The target is threonylcarbamoyl-AMP synthase, or possibly one domain of it.

Target sequence: MDLSLLPAMRVLNGGGLIAYPTEAVFGLGCDPLDRGAVERLRRLKGRPQGKGLILIANRVDALMPYLAATPAQLDQALATWPGPVTWVLPCRADVPVWLTGGRRTVAVRVTDHTLAARLSDGFGDALVSTSANRRGARPARTASEAQWRLGRHVDHVVPGATGGRARPSEIRDGTTGATLRR

Starting binder sequence: MRRLALAKIRRFAESEDGQFREEGEDVRISVPFENRNGERVTVTMVIGGDDPYLEVYREFVRELFRVLDE

Predicted structure:
């Protein structure tokens, strides 16, 4: 257990929300299997139930339990990972609706951001990931900004720096390979 | 939910050099840790087939944090 991550681990395992650095911006995160945590995150963001959420992980094996991708679809995604590319891939039928938004797909990424990967590793699962902002605001890009804007709305702000990317991850359709967001 | 929770628990146990063993419908988890005093402690939990896996897992992690503080 990496003791420097213990505060984040306590929050994640207690059904709380964290703000944490990713490749470009801070993300909001929680346990994907905790309905209450995910619903709280959606309310904070103003994110409709019908819109899916991103699952971010340190390695693809943390994502595999969620996925029903073909070998070709998976190989396509693996060629871009670890890296700042999110793939929308088929999911297993028992993946919770609060993650999928009622779709048969889930958005997933294997991150190359060291601290984000360490959080997923220490937690033992993928993390829900969405930009760290309230409805309509710009995402936080520093820990100080996240603390100031979101500190009273989340249970822990993980200290650290983003990866310095100018834009959030690219999103690609795993069925067609098409880019859905640059 | 049982399948996803078990995958999470197995992955956690493996990352901590622990053991994950299915015993019929039960799951046994044993994870070795070094507490704040430098003592080696093994935290063990059995999750029954009828148990709410996520809630039991959270109790396990809470006990783990308690041991790390000792």
């Amino acid at each position: 257990m990496d003791l420097s991550l213990l505060p984040a681990m306590r929050v994640l395992n207690g059904g709380g929300l964290i703000a944490y650095p990713t490749e470009a911006v801070f993300g909001l995160g929680c346990d994907p299997l905790d309905r209450g945590a995910v619903e709280r995150l959606r309310r904070l963001k103003g994110r409709p139930q019908g819109k899916g959420l991103i699952l971010i992980a340190n390695r693809v094996d943390a994502l595999m339990p969620y996925l029903a991708a073909t070998p070709a679809q998976l190989d396509q995604a693996l060629a871009t990972w670890p890296g700042p590319v999110t793939w929308v891939l088929p999911c297993r039928a028992d993946v919770p609706v609060w993650l999928t938004g009622g779709r048969r797909t889930v958005a997933v990424r294997v991150t190359d951001h060291t601290l984000a990967a360490r959080l997923s590793d220490g937690f033992g699962d993928a993390l829900v990931s969405t930009s760290a902002n309230r409805r309509g605001a710009r995402p936080a890009r520093t820990a100080s900004e996240a603390q100031w804007r979101l500190g009273r709305h989340v249970d822990h702000v993980v200290p650290g720096a983003t990866g310095g990317r100018a834009r959030p991850s690219e999103i690609r359709d795993g069925t067609t390979g098409a880019t859905l967001r640059r | 939910m049982r399948r996803l929770a078990l995958a999470k628990i197995r992955r956690f146990a493996e990352s901590e050099d622990g053991q994950f063993r299915e015993e019929g419908e039960d799951v046994r988890i044993s994870v070795p840790f070094e507490n704040r005093n430098g003592e080696r402690v093994t935290v063990t939990m059995v999750i029954g087939g009828d148990d709410p896996y996520l809630e039991v897992y959270r109790e396990f992690v809470r006990e783990l944090f308690r041991v790390l503080d000792e």

All structures and effects on binding here are a model's predictions, not measurements.

Problem: Trial 1 puts Arg11Lys, Leu54Val and Phe65Lys into the starting binder, the first baseline. What happens?

Solution: Predicted affinity falls sharply, and the model cannot place the binder reliably. In the baseline, Arg11 hydrogen-bonds to target Asn58, Leu54 rests on target Leu33, and Phe65 covers target Met1, Leu6, Met9 and Arg10. A charge on that largely hydrophobic patch may be costly, but the three effects cannot be separated.

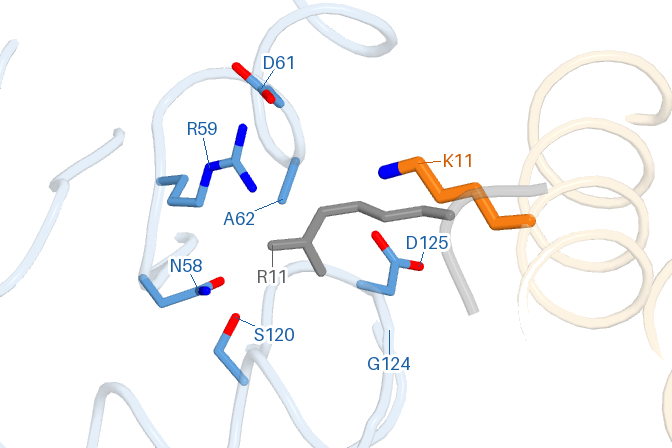
Arg11Lys near target Asn58, Arg59, Ala62 and Gly124, with the old side chain gray, the new one orange and target residues blue. Each close-up shows one of several predicted models, with close polar atoms joined by dashes; the text counts only contacts that most of the models share.

Problem: What does the binder mutation Arg58Lys do in trial 2?

Solution: It is predicted to be neutral. Arginine forms salt bridges with target Asp31 and Asp34 and hydrogen-bonds to the backbone of target Asn13. Lysine keeps only the Asp34 bridge, so positive charge may be what matters here. The baseline stays.

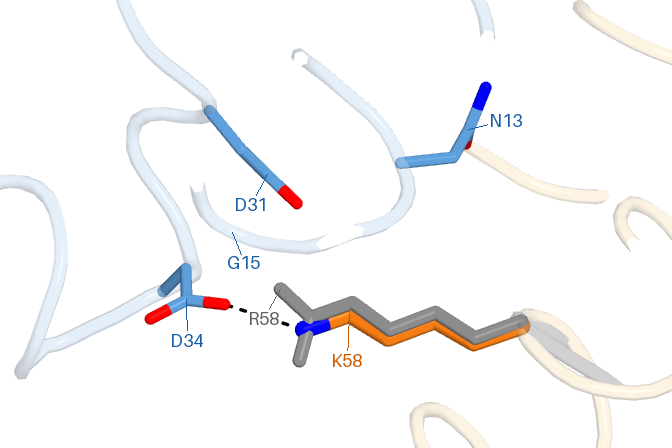
Arg58Lys with target Asn13, Asp31 and Asp34.

Problem: How does the binder fare with Met1Leu, Val61Leu and Phe65Ile in trial 3?

Solution: It comes out far behind in the prediction, with no trustworthy placement. Baseline Met1 lies against target Leu33 and Trp98, Val61 against target Asn13, and Phe65 across the target's first helix. All the replacements are hydrophobic, which suggests that shape matters too.

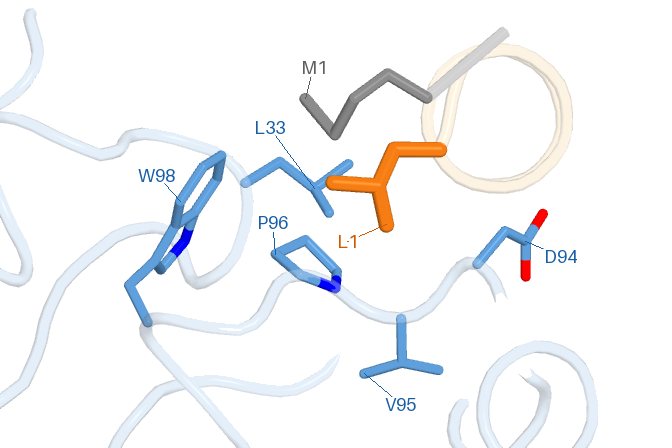
Met1Leu, overlaid on the baseline's pose, with target Leu33, Pro96 and Trp98.

Problem: Trial 4 makes Lys8Arg in the binder's first helix. What follows?

Solution: The mutation is predicted to stabilize the complex and enters the baseline. Lysine pairs with target Asp31 and lies against target Phe123 and Asp125. Arginine keeps these contacts, adds a salt bridge to Asp125 and touches target Leu33. Its broad guanidinium group probably helps it engage both aspartates.

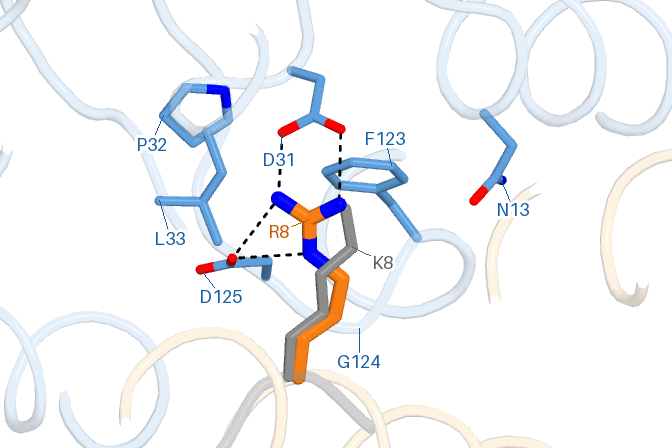
Lys8Arg among target Asp31, Leu33, Phe123 and Asp125.

Problem: What comes of Ala5Gly, Arg11Glu and Asp69Asn in trial 5?

Solution: The binder is much less likely to bind, by the model, and its position becomes uncertain. Glycine may loosen the binder's helix, glutamate puts negative charge where Arg11 met target Asp61, and asparagine cannot keep Asp69's salt bridge to target Arg10. Any of these could contribute.

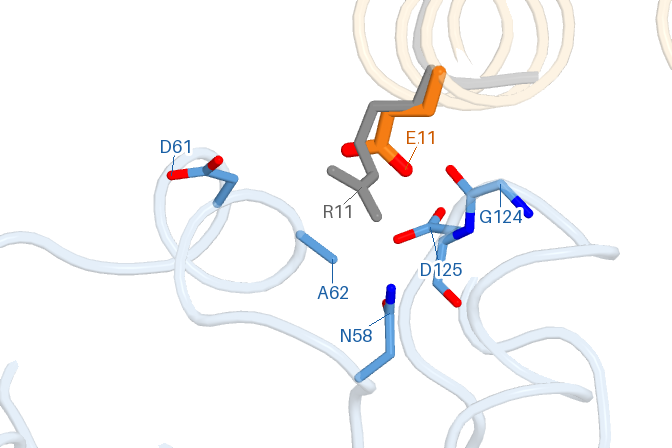
Arg11Glu, overlaid on the baseline's pose, near target Asp61, Ala62 and Asp125.

Problem: Trial 6 combines Glu16Gln, Pro52Asp and Arg58Lys. How does the binder respond?

Solution: Predicted affinity rises, and all three join the baseline. Gln16 keeps glutamate's contact with target Met1 and adds a hydrogen bond to its backbone, plausibly because an amide can donate one. Binder Lys58 now bridges target Asp31 and Asp34, as arginine did, while position 52 makes no lasting contact. Arg58Lys alone was neutral earlier, but no single mutation can be credited.

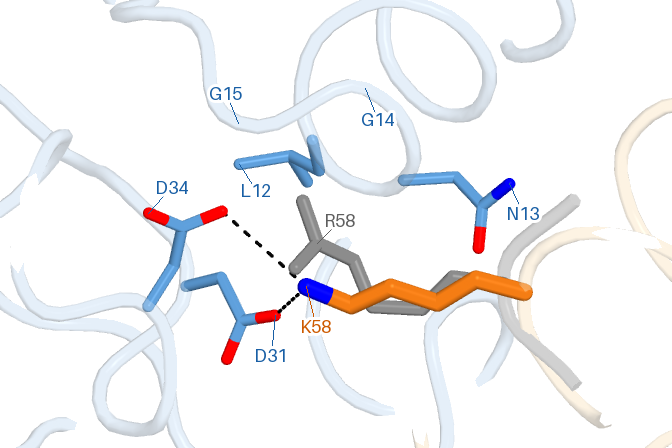
Arg58Lys beside target Asn13, Asp31 and Asp34.

Problem: What is the effect of Arg3Tyr on the binder in trial 7?

Solution: Predicted affinity hardly moves, so the baseline stands. Arginine hydrogen-bonds to the backbone of target Pro65 and pairs with target Asp94, but sits near the like charge of target Arg92. Tyrosine simply lies against Pro65 and Arg92. Lost attraction and relieved repulsion may cancel.

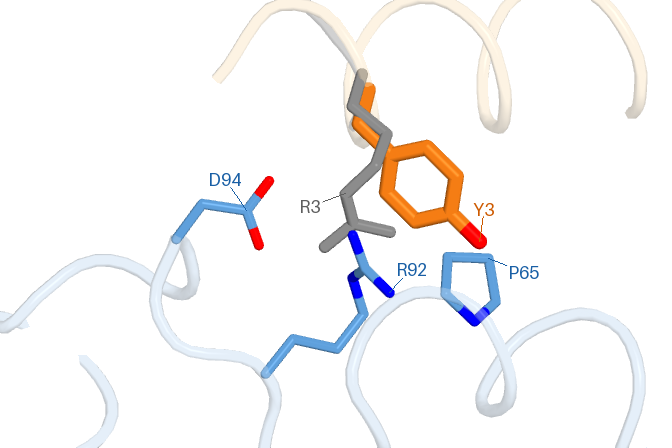
Arg3Tyr with target Pro65, Arg92 and Asp94.

Problem: Trial 8 makes Met45Arg in the binder's third strand. What results?

Solution: The mutation is predicted to be beneficial and is carried forward. Neither side chain holds a contact with the target, so the contacts do not explain the gain.

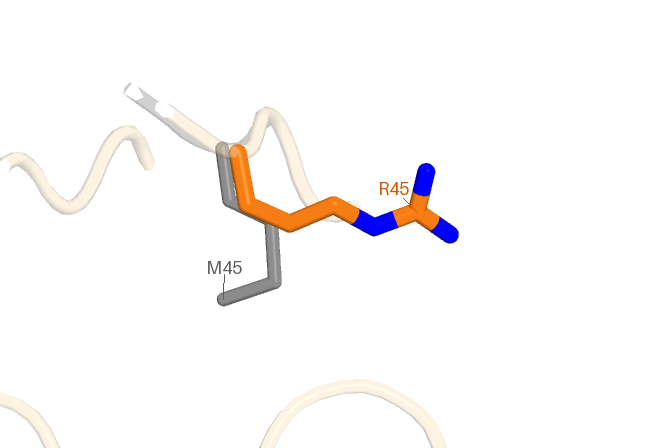
Met45Arg, with no target residue near enough to draw.

Problem: How do Arg8Tyr, Phe12Ser and Asp69Asn affect the binder in trial 9?

Solution: They are predicted to destabilize the complex greatly. Tyr8 hydrogen-bonds to target Asn13 but gives up the bridges to target Asp31 and Asp125. Ser12, like phenylalanine, only grazes the target. Asn69 loses the bridge to target Arg10, and binder Lys58 loses its bridge to target Asp34. Leaving the aspartates without these partners is a plausible cost, though untested alone.

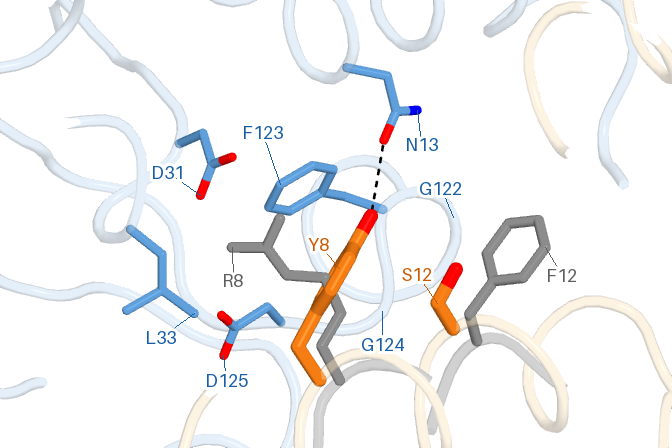
Arg8Tyr and Phe12Ser near target Asn13, Asp31, Phe123 and Asp125.

Problem: What happens when trial 10 gives the binder Met1Phe, Leu4Tyr and Asp69Trp?

Solution: Predicted affinity drops steeply. Phe1 keeps target Trp98 but trades target Leu33 for Pro96. Tyr4 retains leucine's contacts and adds hydrogen bonds to target Asp94 and the Val95 backbone. Trp69 touches target Leu6 but loses Arg10. Binder Ala7 also leaves target Pro65, so the bulky rings may disturb the overall fit despite the new bonds.

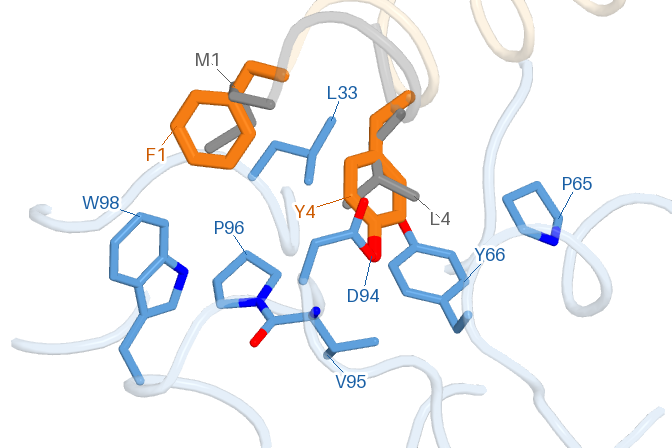
Leu4Tyr and Met1Phe with target Leu33, Pro65, Asp94, Pro96 and Trp98.

Problem: Trial 11 brings Arg8Gln, Arg62Lys and Asp69Gly to the binder. How does it compare?

Solution: The set is predicted to be neutral and is not kept. Gln8 replaces the salt bridges to target Asp31 and Asp125 with hydrogen bonds, suggesting that reaching both may matter more than charge. Position 62 only brushes target Asn13, before and after. Gly69 loses the bridge to target Arg10, so that bridge alone probably does not explain the earlier losses.

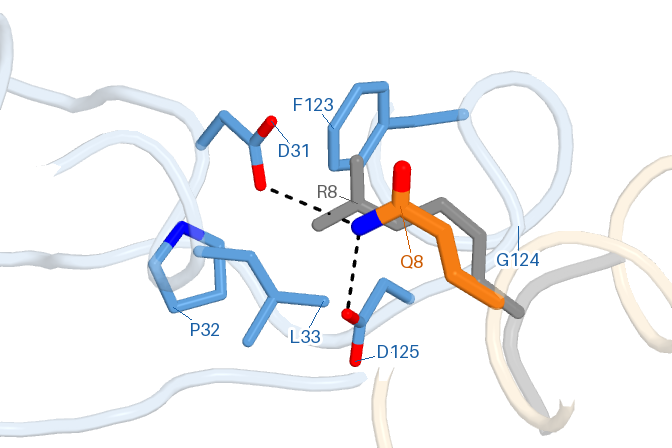
Arg8Gln with target Asp31, Leu33, Phe123 and Asp125.

Problem: What does Gln19Glu, in the binder's first strand, do in trial 12?

Solution: Predicted affinity is about unchanged, and the baseline holds. Neither residue engages the target consistently. Binder Arg11 loses contact with target Asp61 at no evident cost.

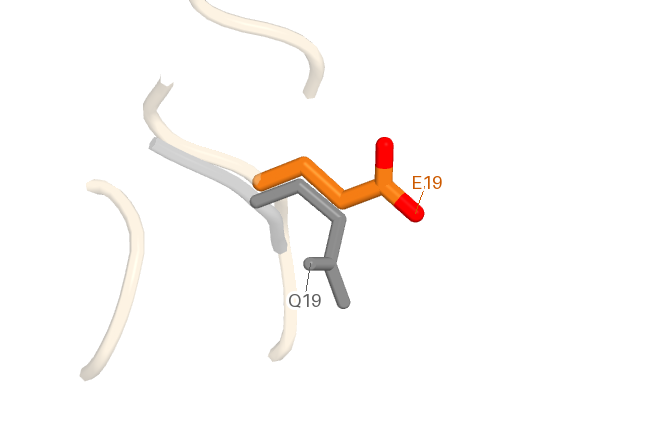
Gln19Glu, with no target residue within drawing range.

Problem: Where do Arg40His, Tyr57His and Leu64Ile leave the binder in trial 13?

Solution: It comes out ahead in the prediction and becomes the baseline. Position 40 has no lasting target contact, His57 drops tyrosine's faint contacts with target Asn13 and Phe123, and Ile64 just reaches target Met1. Binder Phe65 exchanges target Met1 for Asn13, and binder Gln16's hydrogen bond to the target is reinforced. The effect may be indirect, as the mutated residues' own contacts explain little.

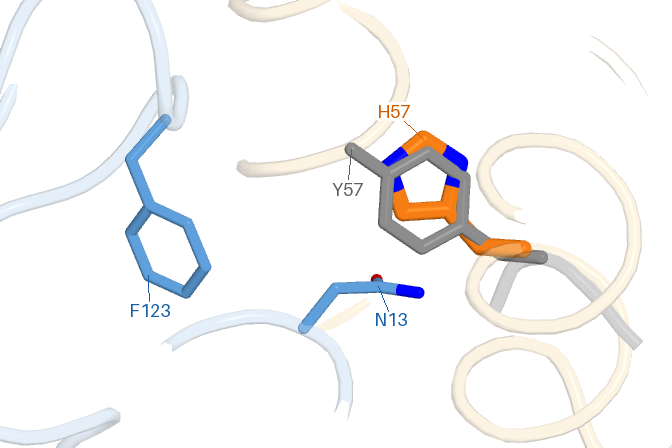
Tyr57His near target Asn13 and Phe123.

Problem: Trial 14 makes Gln16Phe in the binder. What is the result?

Solution: The mutation is predicted to be deleterious. The ring lies against target Met1 and Gly122 but cannot hydrogen-bond to the Met1 backbone. Binder Ser15 gains a hydrogen bond to target Asp121, while binder Leu54 and Phe65 lose target Leu33 and Asn13, respectively. A polar amide seems to suit this spot better than a bulky ring.

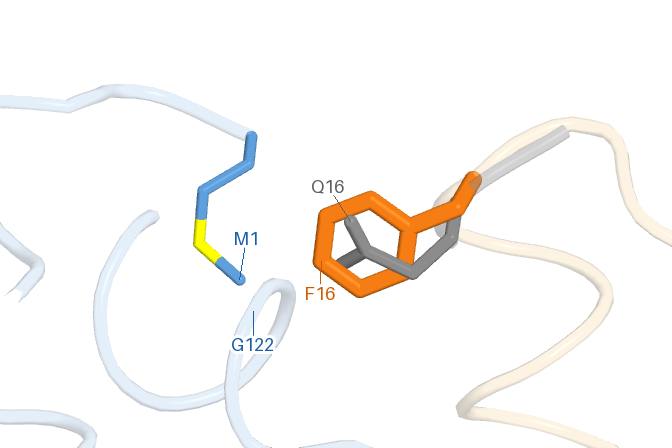
Gln16Phe with target Met1 and Gly122.

Problem: How does the binder do with Arg3Tyr, Phe12Tyr and Glu22Leu in trial 15?

Solution: It comes out level in the prediction, and the baseline remains. Tyr3 again trades polar bonds for contact with target Pro65 and Arg92, Tyr12 skims the target much as phenylalanine did, and position 22 has no stable contact. Binder Gln16 loses its hydrogen bond here too, so that bond may not be the whole explanation for trial 14.

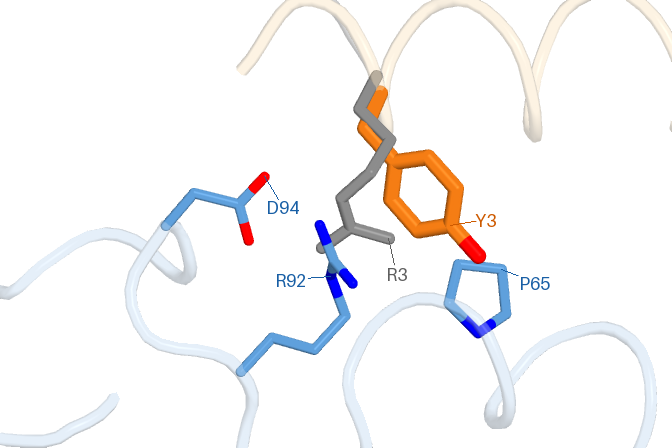
Arg3Tyr beside target Pro65, Arg92 and Asp94.

The best design is the baseline from trial 13, carrying Lys8Arg, Glu16Gln, Arg40His, Met45Arg, Pro52Asp, Tyr57His, Arg58Lys and Leu64Ile. It comes out far ahead of the start in the prediction, with a confidently modelled interface.

Its sequence: MRRLALARIRRFAESQDGQFREEGEDVRISVPFENRNGEHVTVTRVIGGDDDYLEVHKEFVREIFRVLDE

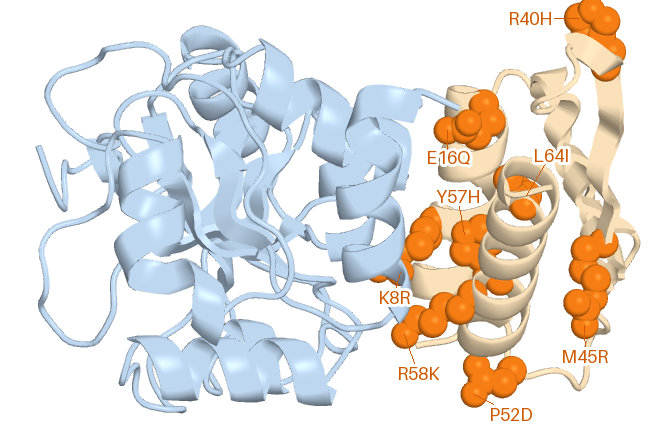
The whole final complex, with the target pale blue, the binder pale orange and side chains that differ from the start as orange spheres.

The predictions favor two binder helices that pair polar contacts with well-fitted hydrophobic ones. Binder position 8 should reach both target Asp31 and Asp125, which arginine does and glutamine may do adequately. Position 58 suits arginine or lysine beside target Asp31 and Asp34, and position 16 suits glutamine beside target Met1. Binder Arg11 hydrogen-bonds to the backbone of target Asp61, and binder Ser15 to that of target Asp121.

For packing, the favored design keeps binder Met1, Leu4 and Leu54 around target Leu33, Ala7 on target Pro65, and Val61, Phe65 and Leu68 along the target's first helix. Binder position 3 accepts arginine or tyrosine, and the salt bridge from position 69 appears dispensable.

The predictions argue against phenylalanine at binder position 16. They also caution against replacing Arg11 or Phe65, or placing aromatic rings at positions 1, 4, 8 and 69, although those mutations were tried only in combinations.